# Reshaping a minibinder against a Myxococcus DUF5666 protein

The binder covered a patch of strands on a DUF5666 domain-containing protein from Myxococcus, where aliphatic and aromatic side chains lay bordered by acidic residues.

Target: MRREDTGTGGSGTQTTASDADTDSTVLASVVMQGRVASVGEDRVVVRDAESGDTFNLFVTNTTRISANGKRVSPKQLSAGTPVQAAFNYIADGDTYATQIQAYPGRGR

Starting 70-residue minibinder: EKKYRIVDSELFRNKKGKFYYVLRVEDENGETMYFLTAGAAPVPIGVELTEEQLERFRRFLRKIMRRFLR

All structures and binding outcomes here were computed, not measured. Every swap was in the binder, and three-letter names such as Leu27 denote target residues unless assigned to the binder.

## Round 1

The swaps were alanine 40 to lysine, leucine 49 to valine, lysine 63 to methionine and arginine 67 to asparagine. The leucine had touched Leu27, the lysine had lain against Asp53 and Phe55, and the arginine had formed salt bridges with Asp48 and Glu50.

The predicted binding verdict was strongly unfavorable. No reliable pose emerged, perhaps partly because short, neutral asparagine could not replace those bridges.

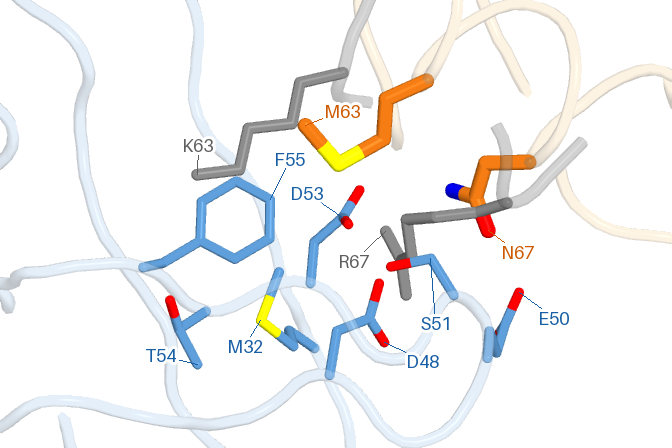
Arginine 67 to asparagine and lysine 63 to methionine, overlaid on the earlier pose near Asp48, Glu50 and Phe55, with old side chains gray, new ones orange and target residues blue. Throughout, dashed lines are the polar contacts of just the one model drawn; the text follows the consensus of the predictions, so the two can differ.

## Round 2

This round changed alanine 41 to tyrosine, phenylalanine 60 to tyrosine, lysine 63 to glycine and arginine 70 to tyrosine. From the binder's helix, the phenylalanine had nestled among Val30, Phe55, Phe87 and Tyr89.

Predicted binding worsened sharply, and the binder's placement was uncertain. Burying a hydroxyl may have been costly, and glycine may have loosened the helix.

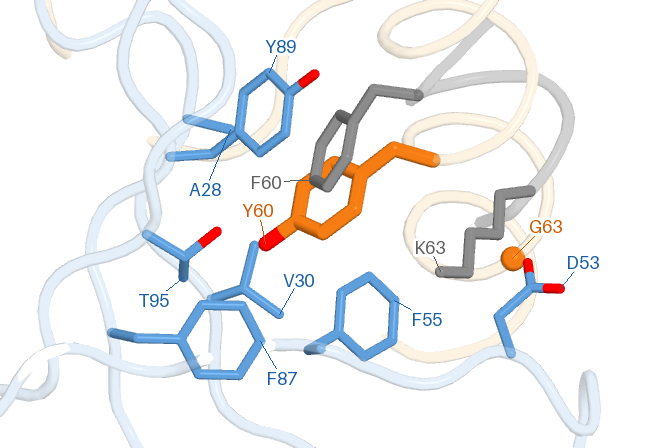
Phenylalanine 60 to tyrosine and lysine 63 to glycine, near Phe55, Phe87 and Tyr89.

## Round 3

Alanine 41 to glycine came with phenylalanine 57 to tyrosine, phenylalanine 60 to leucine and arginine 67 to methionine. The loop alanine had shared a backbone hydrogen bond with Ser29, and phenylalanine 57 had touched Leu27, Ala28 and Tyr89.

The modelled interface was plausibly less stable. In a shifted pose, the tyrosine hydrogen-bonded to Leu27's backbone, the leucine met Phe55, Tyr89 and Thr95, and the methionine met Met32, Asp48 and Phe55. These contacts apparently did not repay losses that included the Ser29 bond and arginine 67's salt bridges.

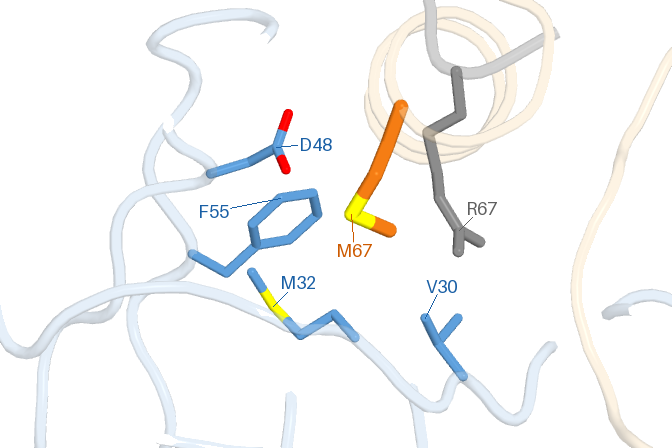
Arginine 67 to methionine near Met32, Asp48 and Phe55, with the old binder overlaid on the new pose.

## Round 4

The swaps were lysine 18 to arginine, valine 47 to aspartate, arginine 67 to glutamate and arginine 70 to lysine. The valine had touched Thr25, and both arginines had reached Glu50.

The set made for a much worse predicted binder, with no dependable pose. Glutamate at 67 was probably repelled by Asp48 and Glu50.

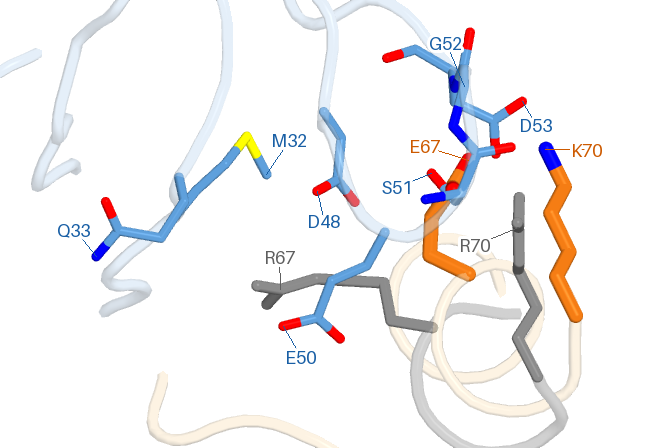
Arginine 67 to glutamate and arginine 70 to lysine, overlaid on the earlier pose near Asp48 and Glu50.

## Round 5

This variant combined alanine 40 to isoleucine, leucine 49 to valine, glutamine 53 to glutamate and phenylalanine 60 to glutamine. The original glutamine had grazed Asp23, while the phenylalanine had occupied the target's aromatic cluster.

The computed verdict was heavily unfavorable, and the contacts could not be resolved. A polar amide likely made a poor substitute for a ring in those oily surroundings.

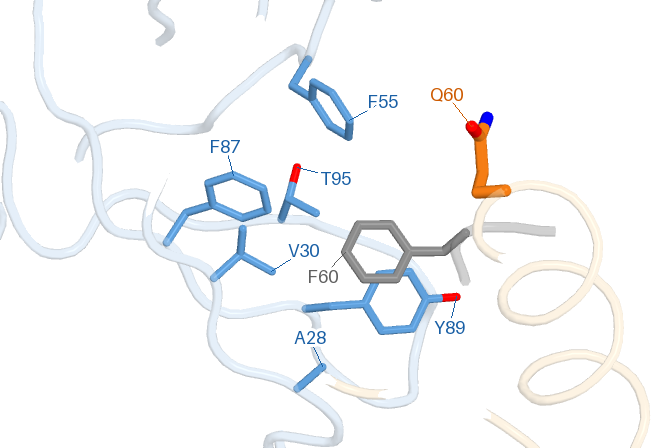
Phenylalanine 60 to glutamine, overlaid on the earlier pose near Val30, Phe87 and Tyr89.

## Round 6

Next came alanine 41 to glycine, leucine 49 to phenylalanine, arginine 66 to glutamine and arginine 70 to methionine. The strand leucine had rested on Leu27, and arginine 66 had paired with Asp53.

Predicted binding worsened, leaving no trustworthy pose. Crowding at Leu27 or the missing charge opposite Asp53 could have contributed.

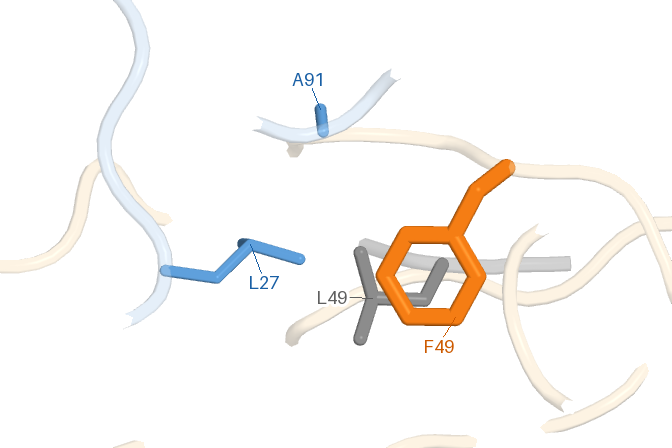
Leucine 49 to phenylalanine, near Leu27 and Ala91.

## Round 7

The swaps were proline 44 to alanine, glutamate 48 to tryptophan, phenylalanine 57 to valine and arginine 67 to proline. Proline 44 and the phenylalanine had both contacted Leu27, and the arginine had faced the acidic edge.

The modelled interface was plausibly far less stable, its geometry unsettled. Proline probably disrupted the helix end, and valine offered less surface than a ring.

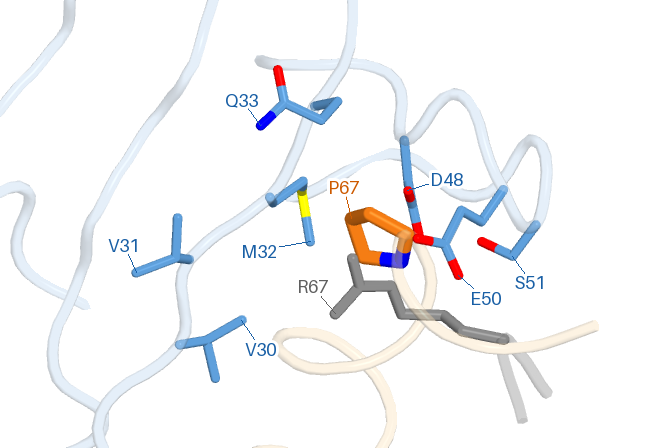
Arginine 67 to proline, overlaid on the earlier pose near Asp48 and Glu50.

## Round 8

This round changed alanine 41 to leucine, leucine 49 to isoleucine, glutamine 53 to glutamate and arginine 56 to aspartate. The arginine had hydrogen-bonded to Asp92's backbone and, through its own backbone, to Tyr89.

These swaps made for a far worse predicted binder that could not be placed reliably. New negative charges near Asp23 and Asp92 may have been repelled.

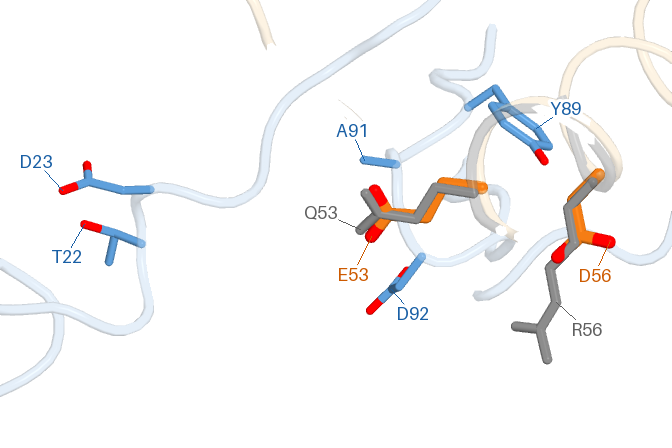
Arginine 56 to aspartate and glutamine 53 to glutamate, near Asp23, Tyr89 and Asp92.

## Round 9

Proline 44 to serine accompanied phenylalanine 60 to methionine, lysine 63 to alanine and arginine 66 to tryptophan. The phenylalanine and lysine had shared Phe55, and the arginine had bridged to Asp53.

The predicted verdict was strongly unfavorable, with no clear docking. Thinner cover over the target's aromatic residues and the lost charge pair were possible causes.

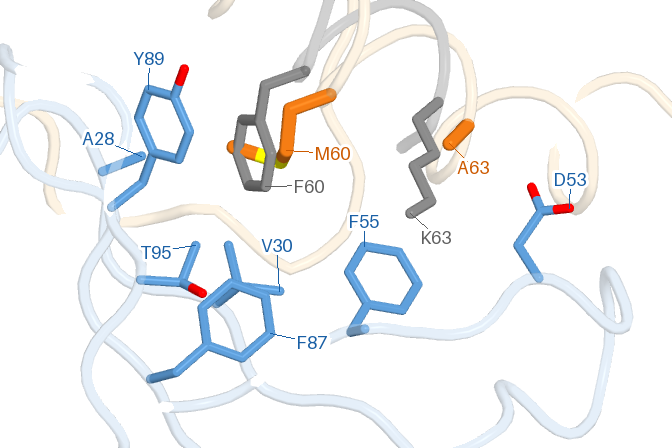
Phenylalanine 60 to methionine and lysine 63 to alanine, near Asp53, Phe55 and Phe87.

## Round 10

The swaps were phenylalanine 60 to leucine, arginine 66 to glutamine, arginine 67 to leucine and arginine 70 to lysine. The phenylalanine had sat against Phe87 and its neighbors, while arginines 66 and 67 had supplied the salt bridges.

Computed binding worsened greatly, and the pose was doubtful. Neutralizing both positions probably released the helix from the acidic edge.

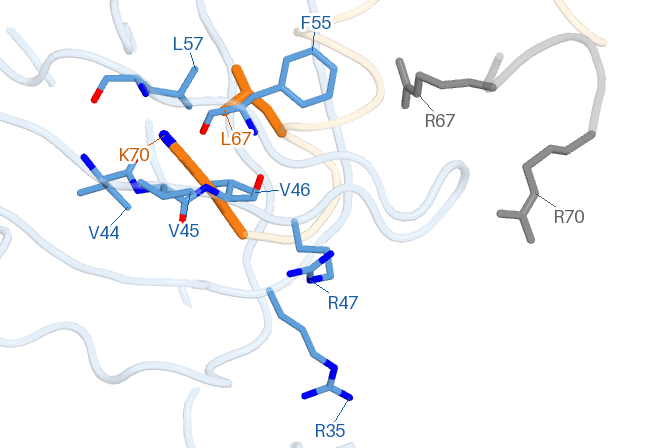
Arginine 67 to leucine and arginine 70 to lysine, overlaid on the earlier pose, with Arg35, Val45, Arg47 and Phe55.

## Round 11

This variant combined proline 44 to lysine, arginine 59 to aspartate, lysine 63 to isoleucine and isoleucine 64 to glutamine. The proline had touched Val26 and Leu27, positions 63 and 64 had both met Phe55, and the arginine had lacked a steady partner.

The modelled interface was plausibly more stable, and this became the best design so far. The new lysine touched Thr25, the isoleucine met Asp53 and Phe55, and the glutamine met Val30 and Phe55. Binder Val47 moved from Thr25 to Leu27, binder Arg67 bonded to Val31's backbone, and binder Phe60 left Phe55. Nonpolar isoleucine may have suited Phe55 better than lysine did, though no swap was tested alone.

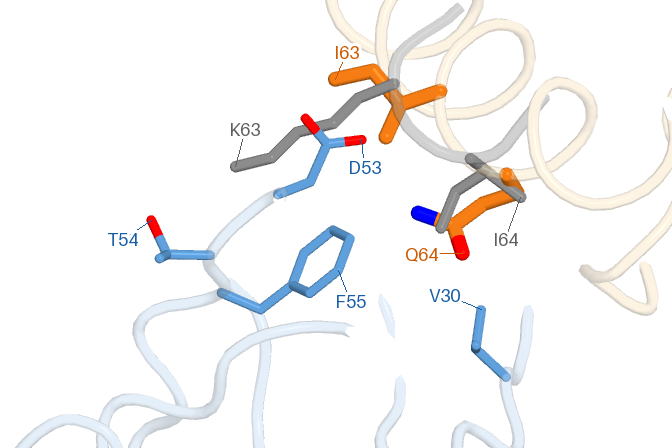
Lysine 63 to isoleucine and isoleucine 64 to glutamine, near Val30, Asp53 and Phe55.

## Round 12

The round 11 design received alanine 40 to leucine, glutamate 48 to histidine, phenylalanine 57 to valine and arginine 66 to methionine. The phenylalanine had spanned Leu27, Ala28 and Tyr89, and the arginine had paired with Asp53.

The result was a much worse predicted binder without a credible pose. Valine was probably too short for that span, and methionine could form no salt bridge.

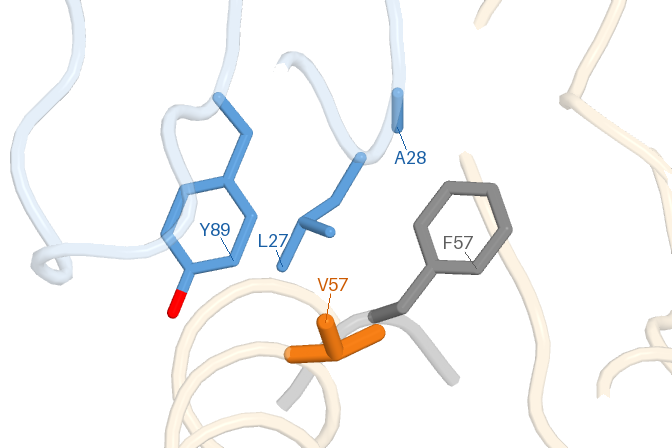
Phenylalanine 57 to valine, near Leu27, Ala28 and Tyr89.

## Round 13

The swaps were proline 42 to isoleucine, leucine 49 to tyrosine, glutamine 53 to asparagine and glutamine 64 to leucine. Leucine 49 had touched Leu27, glutamine 53 had by now hydrogen-bonded to Asp23, and glutamine 64 had met Val30 and Phe55.

The computed verdict was very unfavorable, and the arrangement remained ambiguous. Tyrosine may have crowded Leu27, while asparagine may have fallen short of Asp23.

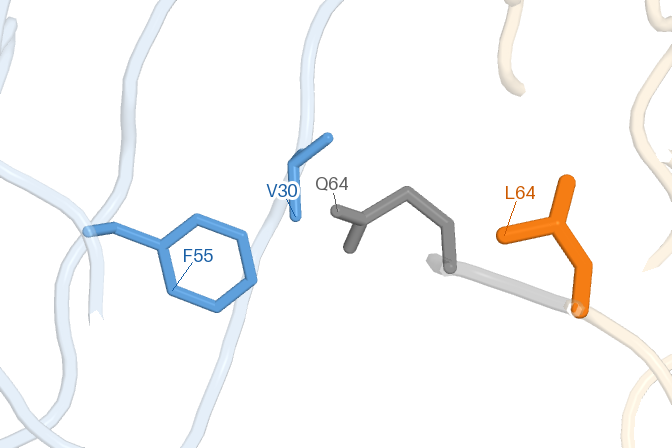
Glutamine 64 to leucine, overlaid on the earlier pose near Val30 and Phe55.

## Round 14

Next came lysine 3 to leucine, alanine 41 to glutamate, glutamate 48 to threonine and arginine 70 to glutamine. The alanine had held its backbone bond to Ser29, and glutamate 48 had brushed Thr22. Neither of the others had a lasting target contact at this stage.

Predicted binding improved greatly, and all four swaps entered the best design so far. The new glutamate kept the Ser29 bond. Binder Arg67 gained Ser51 but lost its Val31 bond, and binder Ile63 left Asp53. These small contact changes did not explain so large a gain.

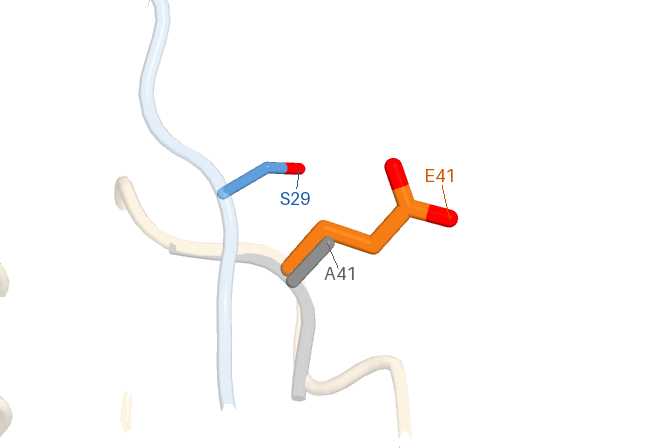
Alanine 41 to glutamate, beside Ser29.

## Round 15

The round 14 design received leucine 3 to tyrosine, glutamine 53 to asparagine, phenylalanine 60 to threonine and arginine 67 to lysine. The phenylalanine had touched Val30, Phe87 and Tyr89, and the arginine had bridged to Asp48 alongside Ser51 and Phe55.

The modelled interface was plausibly much less stable, with no settled pose. Lysine preserved the charge, so small, polar threonine in the aromatic cluster seemed the likelier problem.

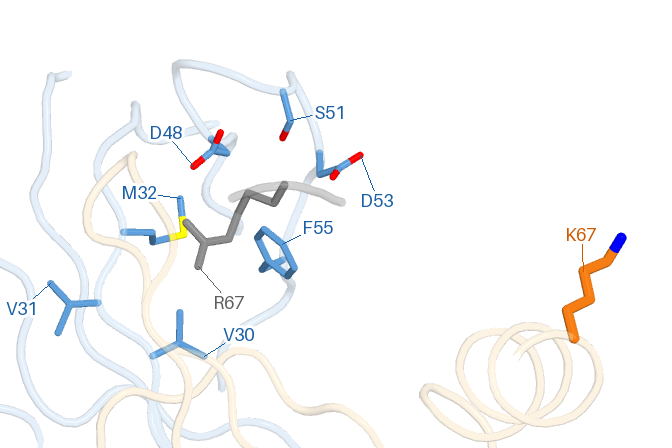
Arginine 67 to lysine, overlaid on the earlier pose near Asp48, Ser51 and Phe55.

## Round 16

This round changed glutamate 1 to glutamine, glycine 39 to alanine, alanine 40 to valine and glutamine 53 to lysine. Loop positions 39 and 40 had skimmed Val30, and glutamine 53 had hydrogen-bonded to Asp23.

The set made for a worse predicted binder. The lysine formed a salt bridge with Asp23 and the valine leaned on Val30, but binder Val43 lost Val26 and Leu27, its backbone bond passing to binder Lys44. Extra bulk may have displaced the loop, outweighing the gains.

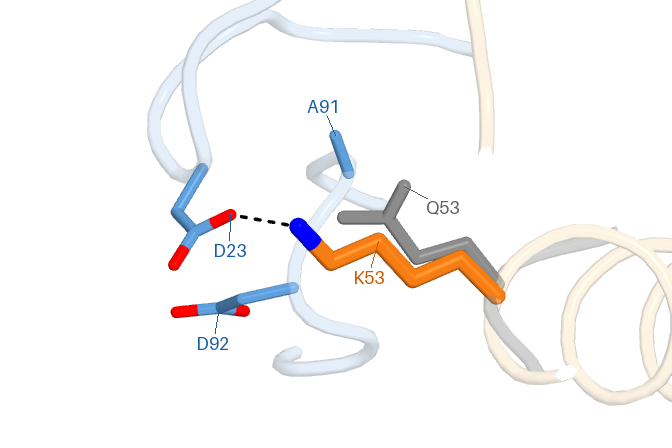
Glutamine 53 to lysine near Asp23 and Asp92, with the old binder overlaid on the new pose.

## Round 17

The swaps were leucine 3 to phenylalanine, alanine 40 to serine, phenylalanine 57 to glutamine and arginine 67 to threonine. Phenylalanine 57 had covered Leu27, Ala28 and Tyr89, and the arginine had paired with Asp48.

The predicted verdict was strongly unfavorable, and no convincing complex formed. Losing a hydrophobic anchor and a salt bridge together was the likely cause.

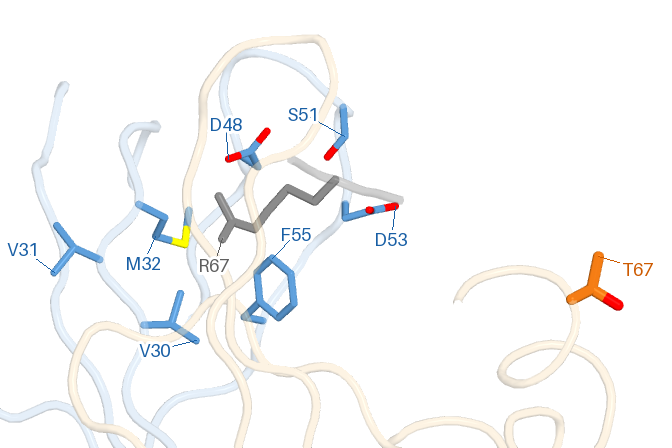
Arginine 67 to threonine, overlaid on the earlier pose near Asp48, Ser51 and Phe55.

## Round 18

Leucine 3 to valine came with alanine 40 to leucine, lysine 44 to glutamate and phenylalanine 60 to valine. The lysine had touched Thr25, and the phenylalanine had reached Val30, Phe87 and Tyr89.

Computed binding worsened steeply. In a different pose, the glutamate hydrogen-bonded to Thr25, while valine 60 kept Phe87 and Tyr89 but missed Val30. It was probably too small to fill the site.

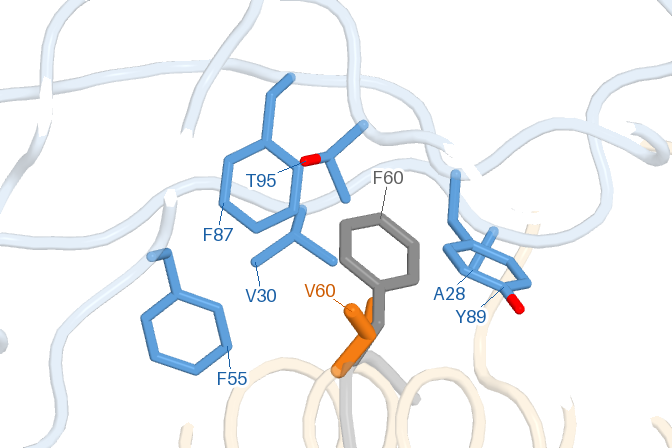
Phenylalanine 60 to valine near Val30, Phe87 and Tyr89, with the old binder overlaid on the new pose.

## Round 19

This variant combined glycine 39 to alanine, glutamate 41 to aspartate, valine 47 to alanine and arginine 56 to leucine. The glutamate had bonded to Ser29, the valine had touched Leu27, and the arginine had bonded to Tyr89 and Asp92.

The modelled interface was plausibly far less stable, and its contacts were uncertain. Alanine may have left Leu27 exposed, and leucine's side chain could offer Asp92 no hydrogen bond.

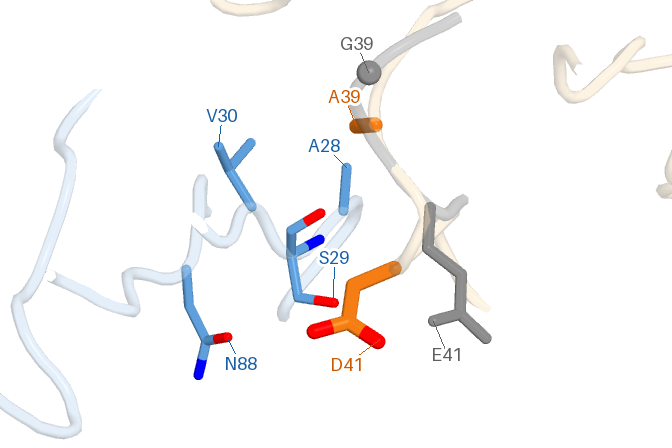
Glutamate 41 to aspartate and glycine 39 to alanine, overlaid on the earlier pose near Ser29 and Val30.

## What the target wants

The best design overall came from round 14 and also carried the round 11 swaps. It was predicted to bind far better than the start, with a confidently modelled interface.

Final design: EKLYRIVDSELFRNKKGKFYYVLRVEDENGETMYFLTAGAEPVKIGVTLTEEQLERFRDFLRIQMRRFLQ

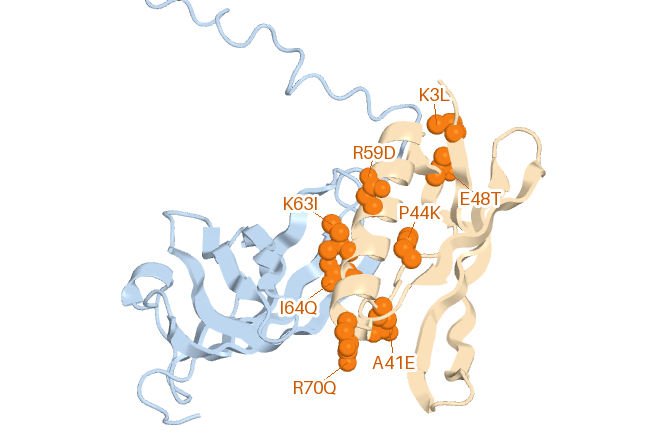
The final complex, with the target pale blue, the binder pale orange and side chains that differ from the start as orange spheres.

Because swaps always came in groups, preferences at single positions remain inferences. The predictions favored phenylalanines at binder positions 57 and 60, the first over Leu27, Ala28 and Tyr89, the second against Val30, Phe87 and Tyr89. The binder's aliphatic Val43, Val47 and Leu49 surrounded Leu27, and its Ile63 and Gln64 covered Phe55. Its loop backbone at 41 and 43 paired with Ser29 and Leu27.

Around that core, the predictions favored arginines at 66 and 67 opposite Asp53 and Asp48, arginine at 56 for Asp92's backbone, and glutamine at 53 for Asp23. They disfavored variants that made either phenylalanine smaller or more polar, removed those arginines, placed acids at 53, 56 or 67, or enlarged loop positions 39 and 40.